Researcher: The target is a peptidyl-prolyl cis-trans isomerase: MSNELQVVDIQPGNGKEVVKGALITTQYNGFLEDGTKFDSSYDRGRPFQCVIGTGRVIKGWDQGLMGMKVGGKRKLFVPAHLAYGDRQIGAHIKPNSNLIFEIELLEVLTRDD

The starting antibody Fv, numbered sequentially along each chain, is: VH: QVQLVQSGAEVKKPGASVKVSCKASGYTFTEQDIHWVRQAPGQGLEWMGYIDPAYGYTNYHQNFKDRVTMTRDTSISTAYMELSRLRSDDTAVYYCARRGAPLQPKDVDIPWGQGTTVTVSS VL: DIVMSQSPSSLSASVGDRVTITCKSSQSIYVSNFDKNFLAWYQQKPGKSPKLLIYWASTRASGVPDRFSGSGSGTDFTLTISSLQPEDFATYYCQQKRSGYTFGQGTKLEIK

Modeller: All structures and binding effects here are computed rather than measured, and may be mistaken.

Researcher: How does light-chain Lys97Ser alter the interaction with the target?

Modeller: The predicted interaction is enhanced, making this variant the current lead. This CDR-L3 residue hydrogen-bonds to target Arg87 through its backbone both before and after, so the contacts don't explain the gain. Removing a positive charge near that arginine may help.

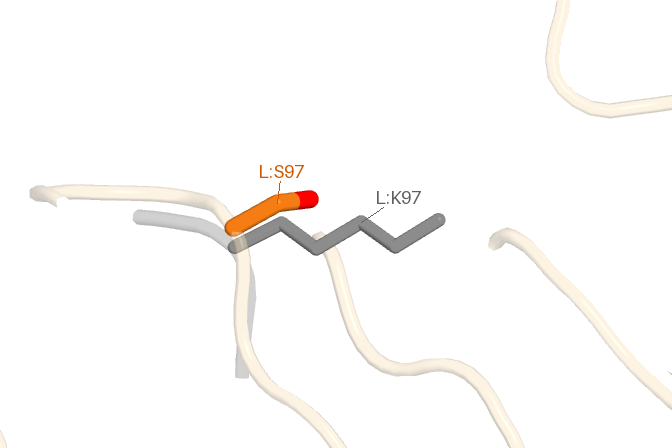
Light-chain Lys97Ser, with the old side chain gray and the new one orange; target residues, blue in other close-ups, are too distant to appear. Throughout, dashed lines are the polar contacts of just the one model drawn; a bond that most other predictions lack is treated as absent in the text.

Researcher: Is the heavy-chain Glu31Asp variant a poorer binder than the current lead?

Modeller: Yes, it is predicted to be poorer, so Glu31 stays. Either acid at this CDR-H1 position rests against target Arg46 and forms a salt bridge with it, and heavy-chain Thr28 now meets that arginine too. Nothing in these contacts accounts for the decline.

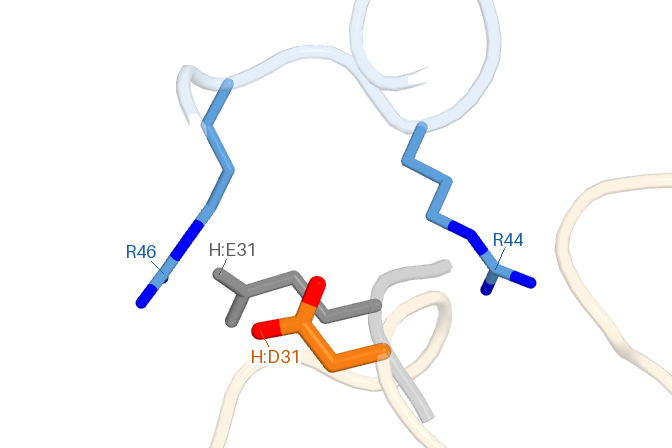
Heavy-chain Glu31Asp beside target Arg44 and Arg46.

Researcher: Does light-chain Phe34Leu improve recognition of the target?

Modeller: No, predicted recognition worsens sharply. The CDR-L1 phenylalanine lies against target Val57, Ile58 and Tyr84. The leucine variant cannot be placed reliably, so its contacts are unknown, but this hydrophobic patch may need the broad face of a ring.

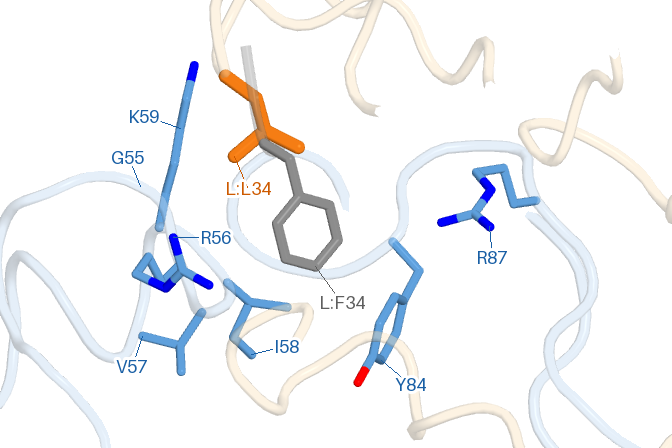
Light-chain Phe34Leu, overlaid on the earlier pose, near target Val57, Ile58 and Tyr84.

Researcher: With heavy-chain Tyr55Trp and Val108Leu, would the complex be more or less stable?

Modeller: Far less stable, by prediction, with no dependable bound structure. Tyr55 in CDR-H2 sits against target Asp39 and Asp43, hydrogen-bonding to Asp43 and the Ser40 backbone. Val108 in CDR-H3 has no consistent contact. Tryptophan is bulkier and lacks tyrosine's hydroxyl, which could matter, but this step doesn't separate the edits.

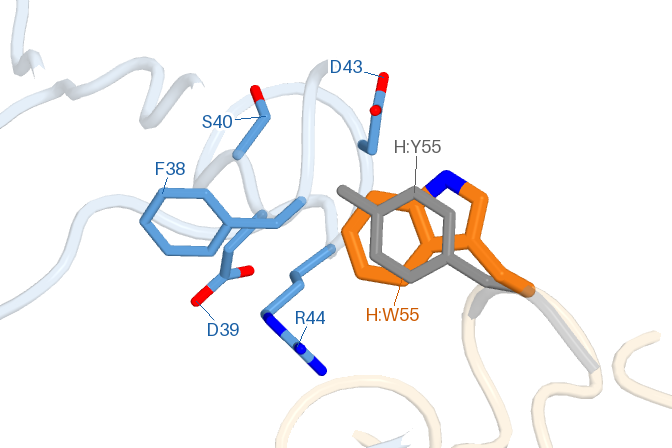
Heavy-chain Tyr55Trp, overlaid on the earlier pose, with target Asp39, Ser40 and Asp43.

Researcher: What do heavy-chain Glu31Gly and light-chain Asn33Asp do to the interaction?

Modeller: They enhance it in the prediction, and both enter the current lead. Glycine gives up the salt bridge to target Arg46, which heavy-chain Thr28 now contacts. In CDR-L1, aspartate stays against target Tyr84 and trades a hydrogen bond to the Ala83 backbone for a salt bridge with Arg87. Light-chain Asp35 also pairs with target Lys59, while light-chain Phe38, Ser97 and Arg98 lose contacts with target Arg87. The new charge pairs may outweigh the losses, though neither edit can be credited alone.

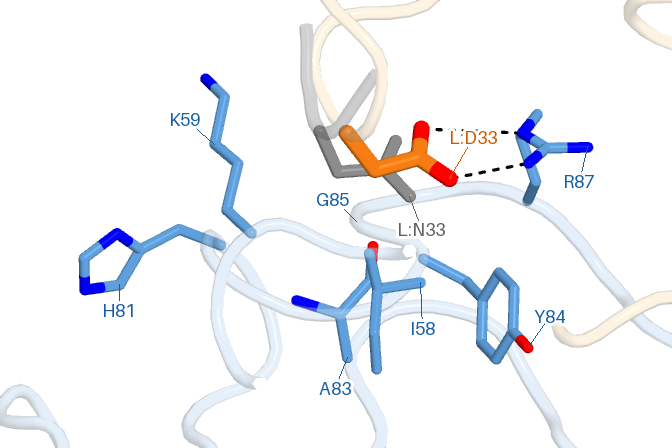
Light-chain Asn33Asp among target Lys59, Ala83, Tyr84 and Arg87.

Researcher: Do heavy-chain Leu103Phe and light-chain Trp56Gln make a poorer binder?

Modeller: Yes, predicted binding is poorer. Leu103 in CDR-H3 occupies a hydrophobic pocket of target Tyr28, Phe48, Ile58, Trp61 and Phe101. Phenylalanine gains Val57 but loses Ile58 and Phe101, and the loop's backbone hydrogen bonds to target Tyr84 disappear. In CDR-L2, glutamine loses tryptophan's contact with target Arg56. Either edit could be responsible.

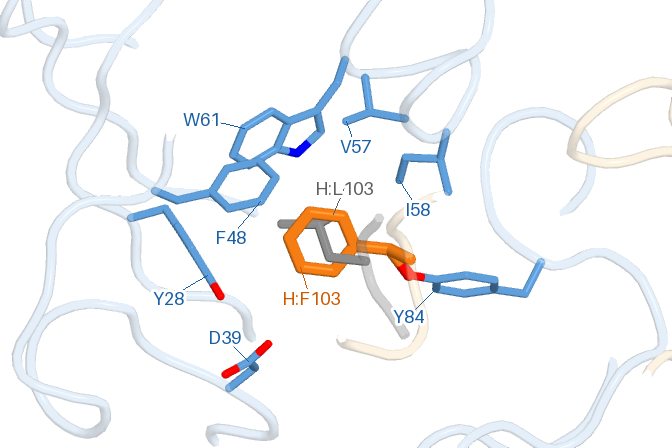
Heavy-chain Leu103Phe amid target Tyr28, Phe48, Val57 and Trp61.

Researcher: Is the target recognized better with heavy-chain Tyr55Arg?

Modeller: No, modelled recognition is much worse. Arginine forms a salt bridge with target Asp43 and reaches Phe38 and the Lys37 backbone, but it loses Asp39 and Ser40 and brings its charge close to that of Lys37. Heavy-chain Leu103 also loses touch with target Phe101. Despite its acids, this patch seems to suit a neutral ring with a hydroxyl better.

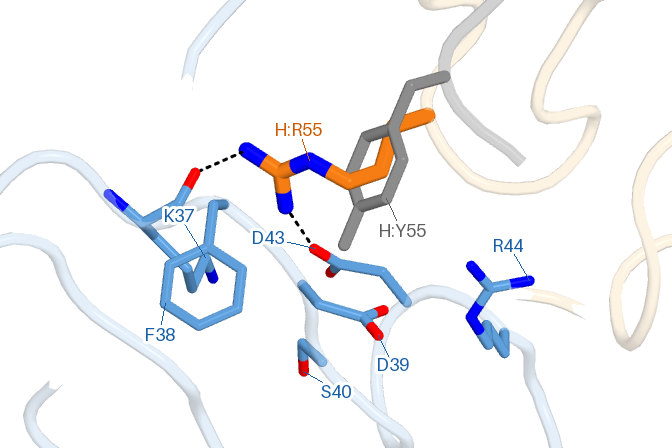
Heavy-chain Tyr55Arg with target Lys37, Phe38, Ser40 and Asp43.

Researcher: Would light-chain Asp33Ile make the complex more or less stable?

Modeller: Much less stable, as computed. Aspartate contacts target Tyr84 and pairs with Arg87, whereas the isoleucine variant has no trustworthy placement. A branched hydrocarbon is probably ill suited to these polar surroundings.

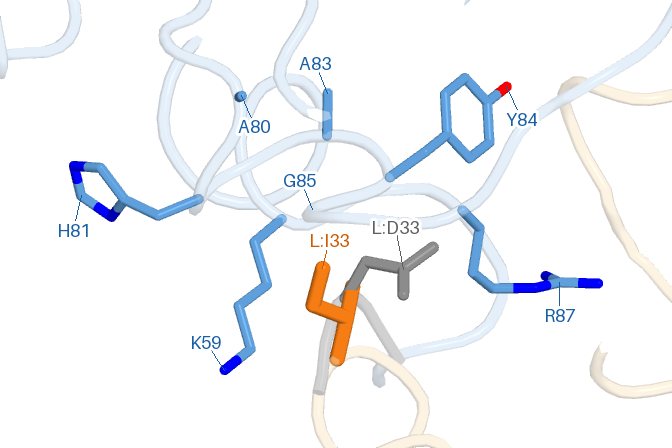
Light-chain Asp33Ile near target Lys59, Tyr84 and Arg87.

Researcher: How does heavy-chain Val108Asp affect the interaction?

Modeller: The modelled interaction is enhanced, and the edit joins the current lead. Both valine and aspartate only graze target Arg56, but light-chain Tyr55, a framework residue, gains a hydrogen bond to it. A nearby negative charge may attract and position the arginine without a direct salt bridge.

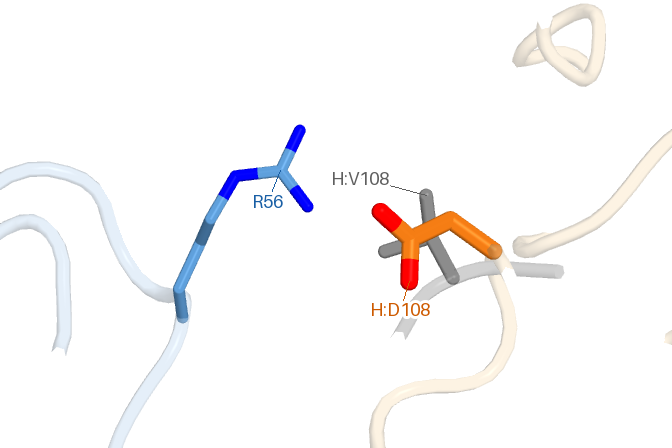
Heavy-chain Val108Asp beside target Arg56.

Researcher: Is the heavy-chain Leu103Gln variant a poorer binder?

Modeller: Yes, it is predicted to be far poorer. Leucine nestles among target Tyr28, Phe48, Ile58 and Trp61, and no reliable arrangement emerges with glutamine. Burying an amide there would likely cost its hydrogen bonds to water with little in return.

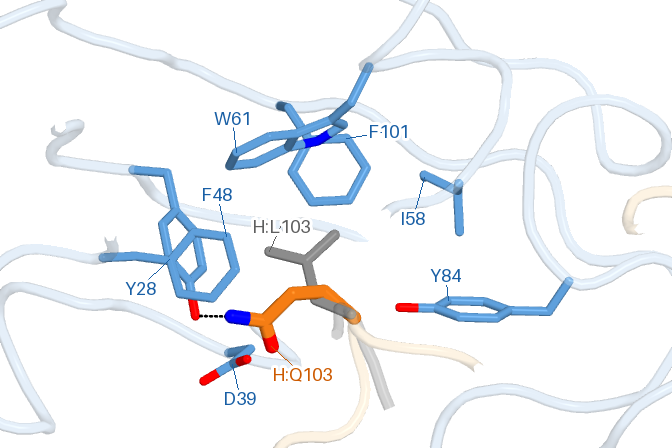
Heavy-chain Leu103Gln with target Tyr28, Phe48, Ile58, Trp61 and Phe101.

Researcher: Does heavy-chain Lys106Glu confer improved recognition?

Modeller: Yes, predicted recognition improves, and the current lead takes the edit. This CDR-H3 lysine has no lasting contact, and glutamate only brushes target Arg56. Heavy-chain Gln104 now leans on that arginine and light-chain Asp33 on target Gly85, although hydrogen bonds to target Gly90 and Tyr84 are lost. The charge reversal plausibly makes the loop a better electrostatic match for Arg56.

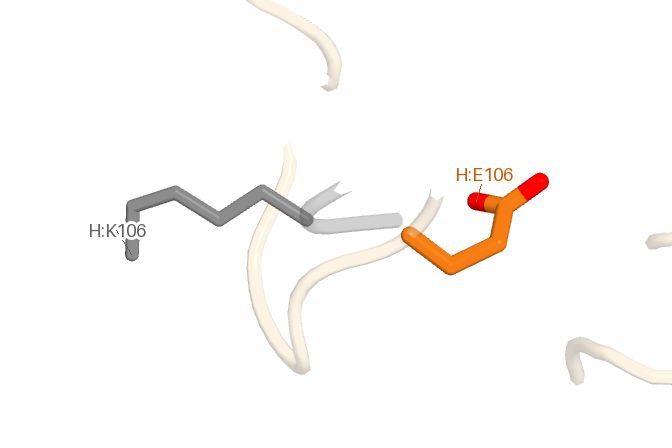
Heavy-chain Lys106Glu, with no target residue close enough to be drawn.

Researcher: If light-chain Asp33Gln went in, would the complex be more or less stable?

Modeller: About equally stable in the prediction, so Asp33 stays. Glutamine gives up the salt bridge to target Arg87, but hydrogen-bonds to the His81 backbone and makes a backbone-to-backbone bond with Lys59. Light-chain Lys36 and Arg98 also gain hydrogen bonds. Other polar contacts can apparently stand in for the charge pair.

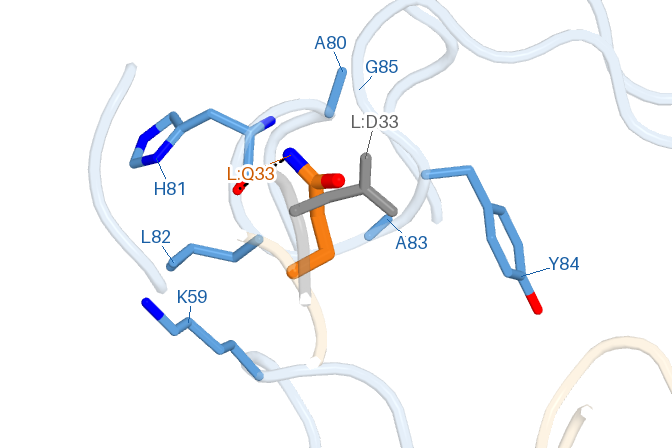
Light-chain Asp33Gln among target Lys59, His81, Leu82 and Tyr84.

Researcher: How do heavy-chain Asp108Trp and light-chain Ser32Trp change the interaction?

Modeller: The predicted interaction is greatly diminished. Heavy-chain Trp108 removes the acid near target Arg56 and finds no steady partner. Light-chain Trp32, in CDR-L1, keeps the backbone hydrogen bond to target Lys59 and adds contact with His81 and Gly85. Meanwhile, CDR-H3 loses its backbone bond to target Ili58's main chain and its packing against Arg56. Lost charge or added bulk could be at fault.

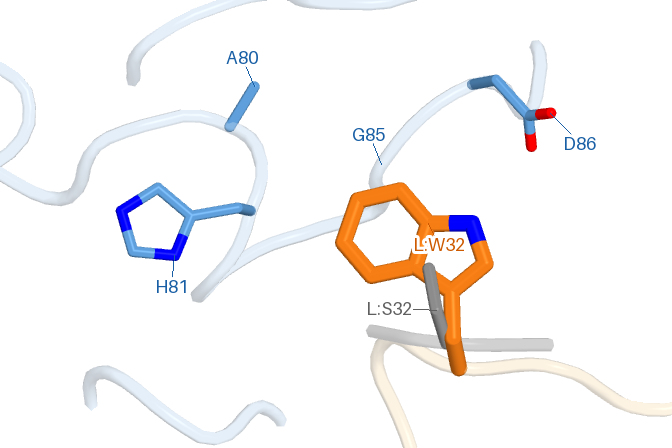
Light-chain Ser32Trp beside target His81, Gly85 and Asp86.

Researcher: Does heavy-chain Pro102Leu give a poorer binder than the current lead?

Modeller: No, an equivalent one is predicted, and proline stays. Both residues hydrogen-bond to target Tyr84 through the CDR-H3 backbone. Leucine adds packing against target Phe38, Asp39, Tyr84, Ile89 and Ile93, so there seems to be room, but the contacts don't reveal why filling it brings no gain.

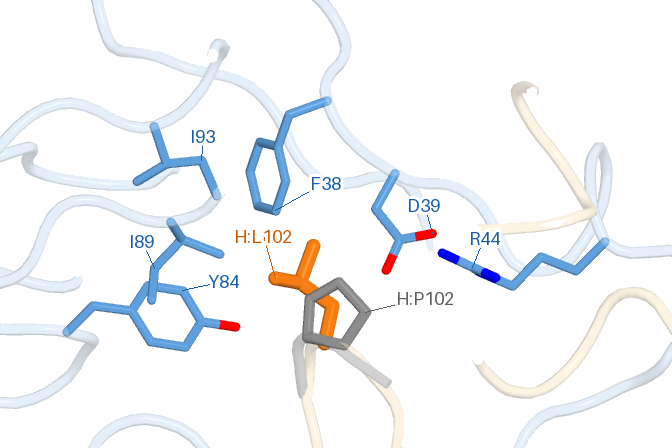
Heavy-chain Pro102Leu with target Phe38, Asp39, Tyr84, Ile89 and Ile93.

Researcher: Does light-chain Trp56Tyr improve recognition?

Modeller: No, computed recognition is essentially unaffected, and tryptophan is retained. It lies against target Arg56, while tyrosine merely skims Gly55. That suggests this particular contact with the arginine is dispensable.

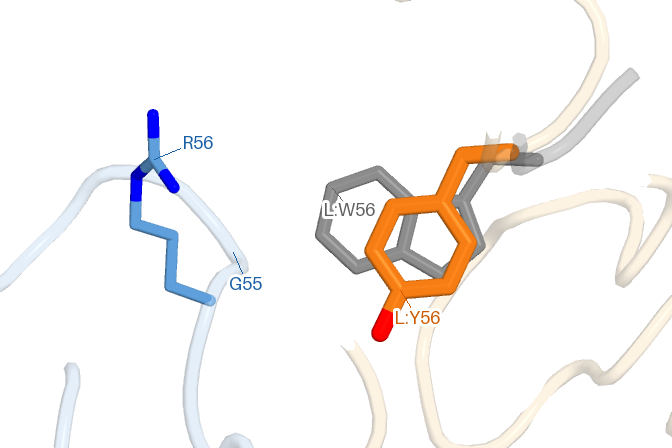
Light-chain Trp56Tyr near target Gly55 and Arg56.

Researcher: Would heavy-chain Leu103Gln with light-chain Phe34Val leave the complex more or less stable?

Modeller: It is expected to be far less stable. Leucine fills the target's hydrophobic pocket and phenylalanine covers neighbouring Val57 and Ile58; with both replaced, the binding position is uncertain. This fits the earlier losses at each site, though valine's own effect isn't isolated.

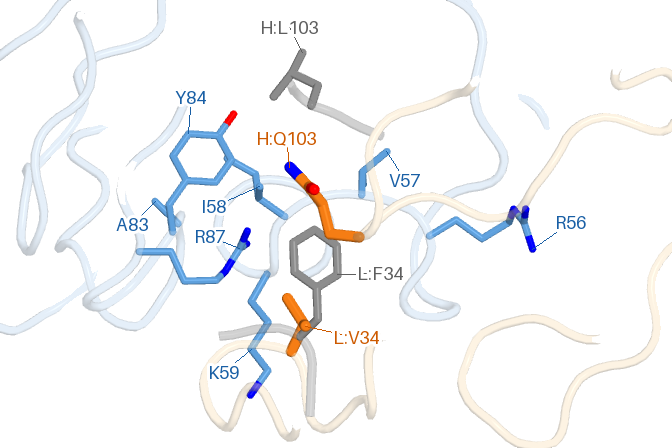
The heavy-chain Leu103Gln, light-chain Phe34Val variant, overlaid on the earlier pose, with target Val57, Ile58 and Tyr84.

Researcher: What happens to the interaction with light-chain Asp33Lys and Phe38Tyr?

Modeller: It is predicted to weaken greatly. Lysine loses the salt bridge to target Arg87, instead touching His81 and bonding through its backbone to Lys59. Tyr38, also in CDR-L1, rests on target Arg87, which phenylalanine hardly reaches. CDR-H3 loses contacts with target Arg56, Val57 and Ile58. A positive charge near Lys59 and Arg87 may be repelled, but the paired edits leave the cause open.

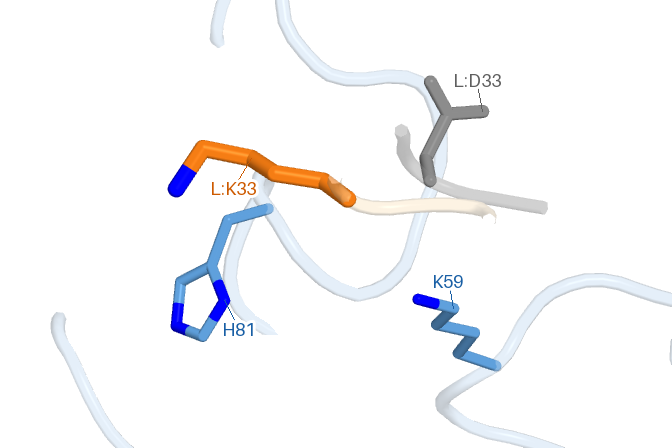
Light-chain Asp33Lys near target Lys59 and His81, with the old binder overlaid on the new pose.

Researcher: Which design ranks best overall?

Modeller: The one carrying heavy-chain Glu31Gly, Lys106Glu and Val108Asp with light-chain Asn33Asp and Lys97Ser. It is predicted to bind far better than the start, with a confidently modelled interface.

Its sequence is: VH: QVQLVQSGAEVKKPGASVKVSCKASGYTFTGQDIHWVRQAPGQGLEWMGYIDPAYGYTNYHQNFKDRVTMTRDTSISTAYMELSRLRSDDTAVYYCARRGAPLQPEDDDIPWGQGTTVTVSS VL: DIVMSQSPSSLSASVGDRVTITCKSSQSIYVSDFDKNFLAWYQQKPGKSPKLLIYWASTRASGVPDRFSGSGSGTDFTLTISSLQPEDFATYYCQQSRSGYTFGQGTKLEIK

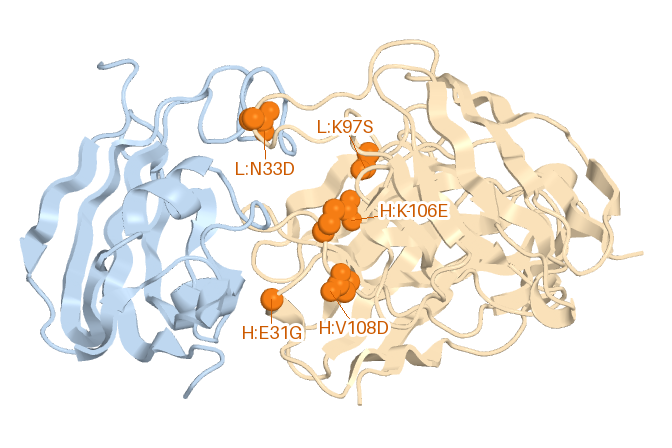
The whole final complex, with the target pale blue, the binder pale orange and side chains that differ from the start as orange spheres.

Researcher: What does this target want from a binder?

Modeller: The predictions favor a hydrophobic centre, with leucine at heavy-chain 103 in the pocket of target Tyr28, Phe48, Ile58, Trp61 and Phe101, and phenylalanine at light-chain 34 over target Val57 and Ile58. They also favor tyrosine at heavy-chain 55, hydrogen-bonding to target Ser40 and Asp43.

Around these anchors, they prefer less positive charge: acids at heavy-chain 106 and 108 near target Arg56, serine at light-chain 97, and aspartate at light-chain 33 by target Arg87, where glutamine does about as well. Heavy-chain 31 can do without its acid, heavy-chain 102 tolerates leucine, and light-chain 56 tolerates tyrosine.

They argue against a polar side chain in the pocket, shrinking light-chain Phe34, replacing heavy-chain Tyr55, and putting isoleucine or, less certainly, lysine at light-chain 33.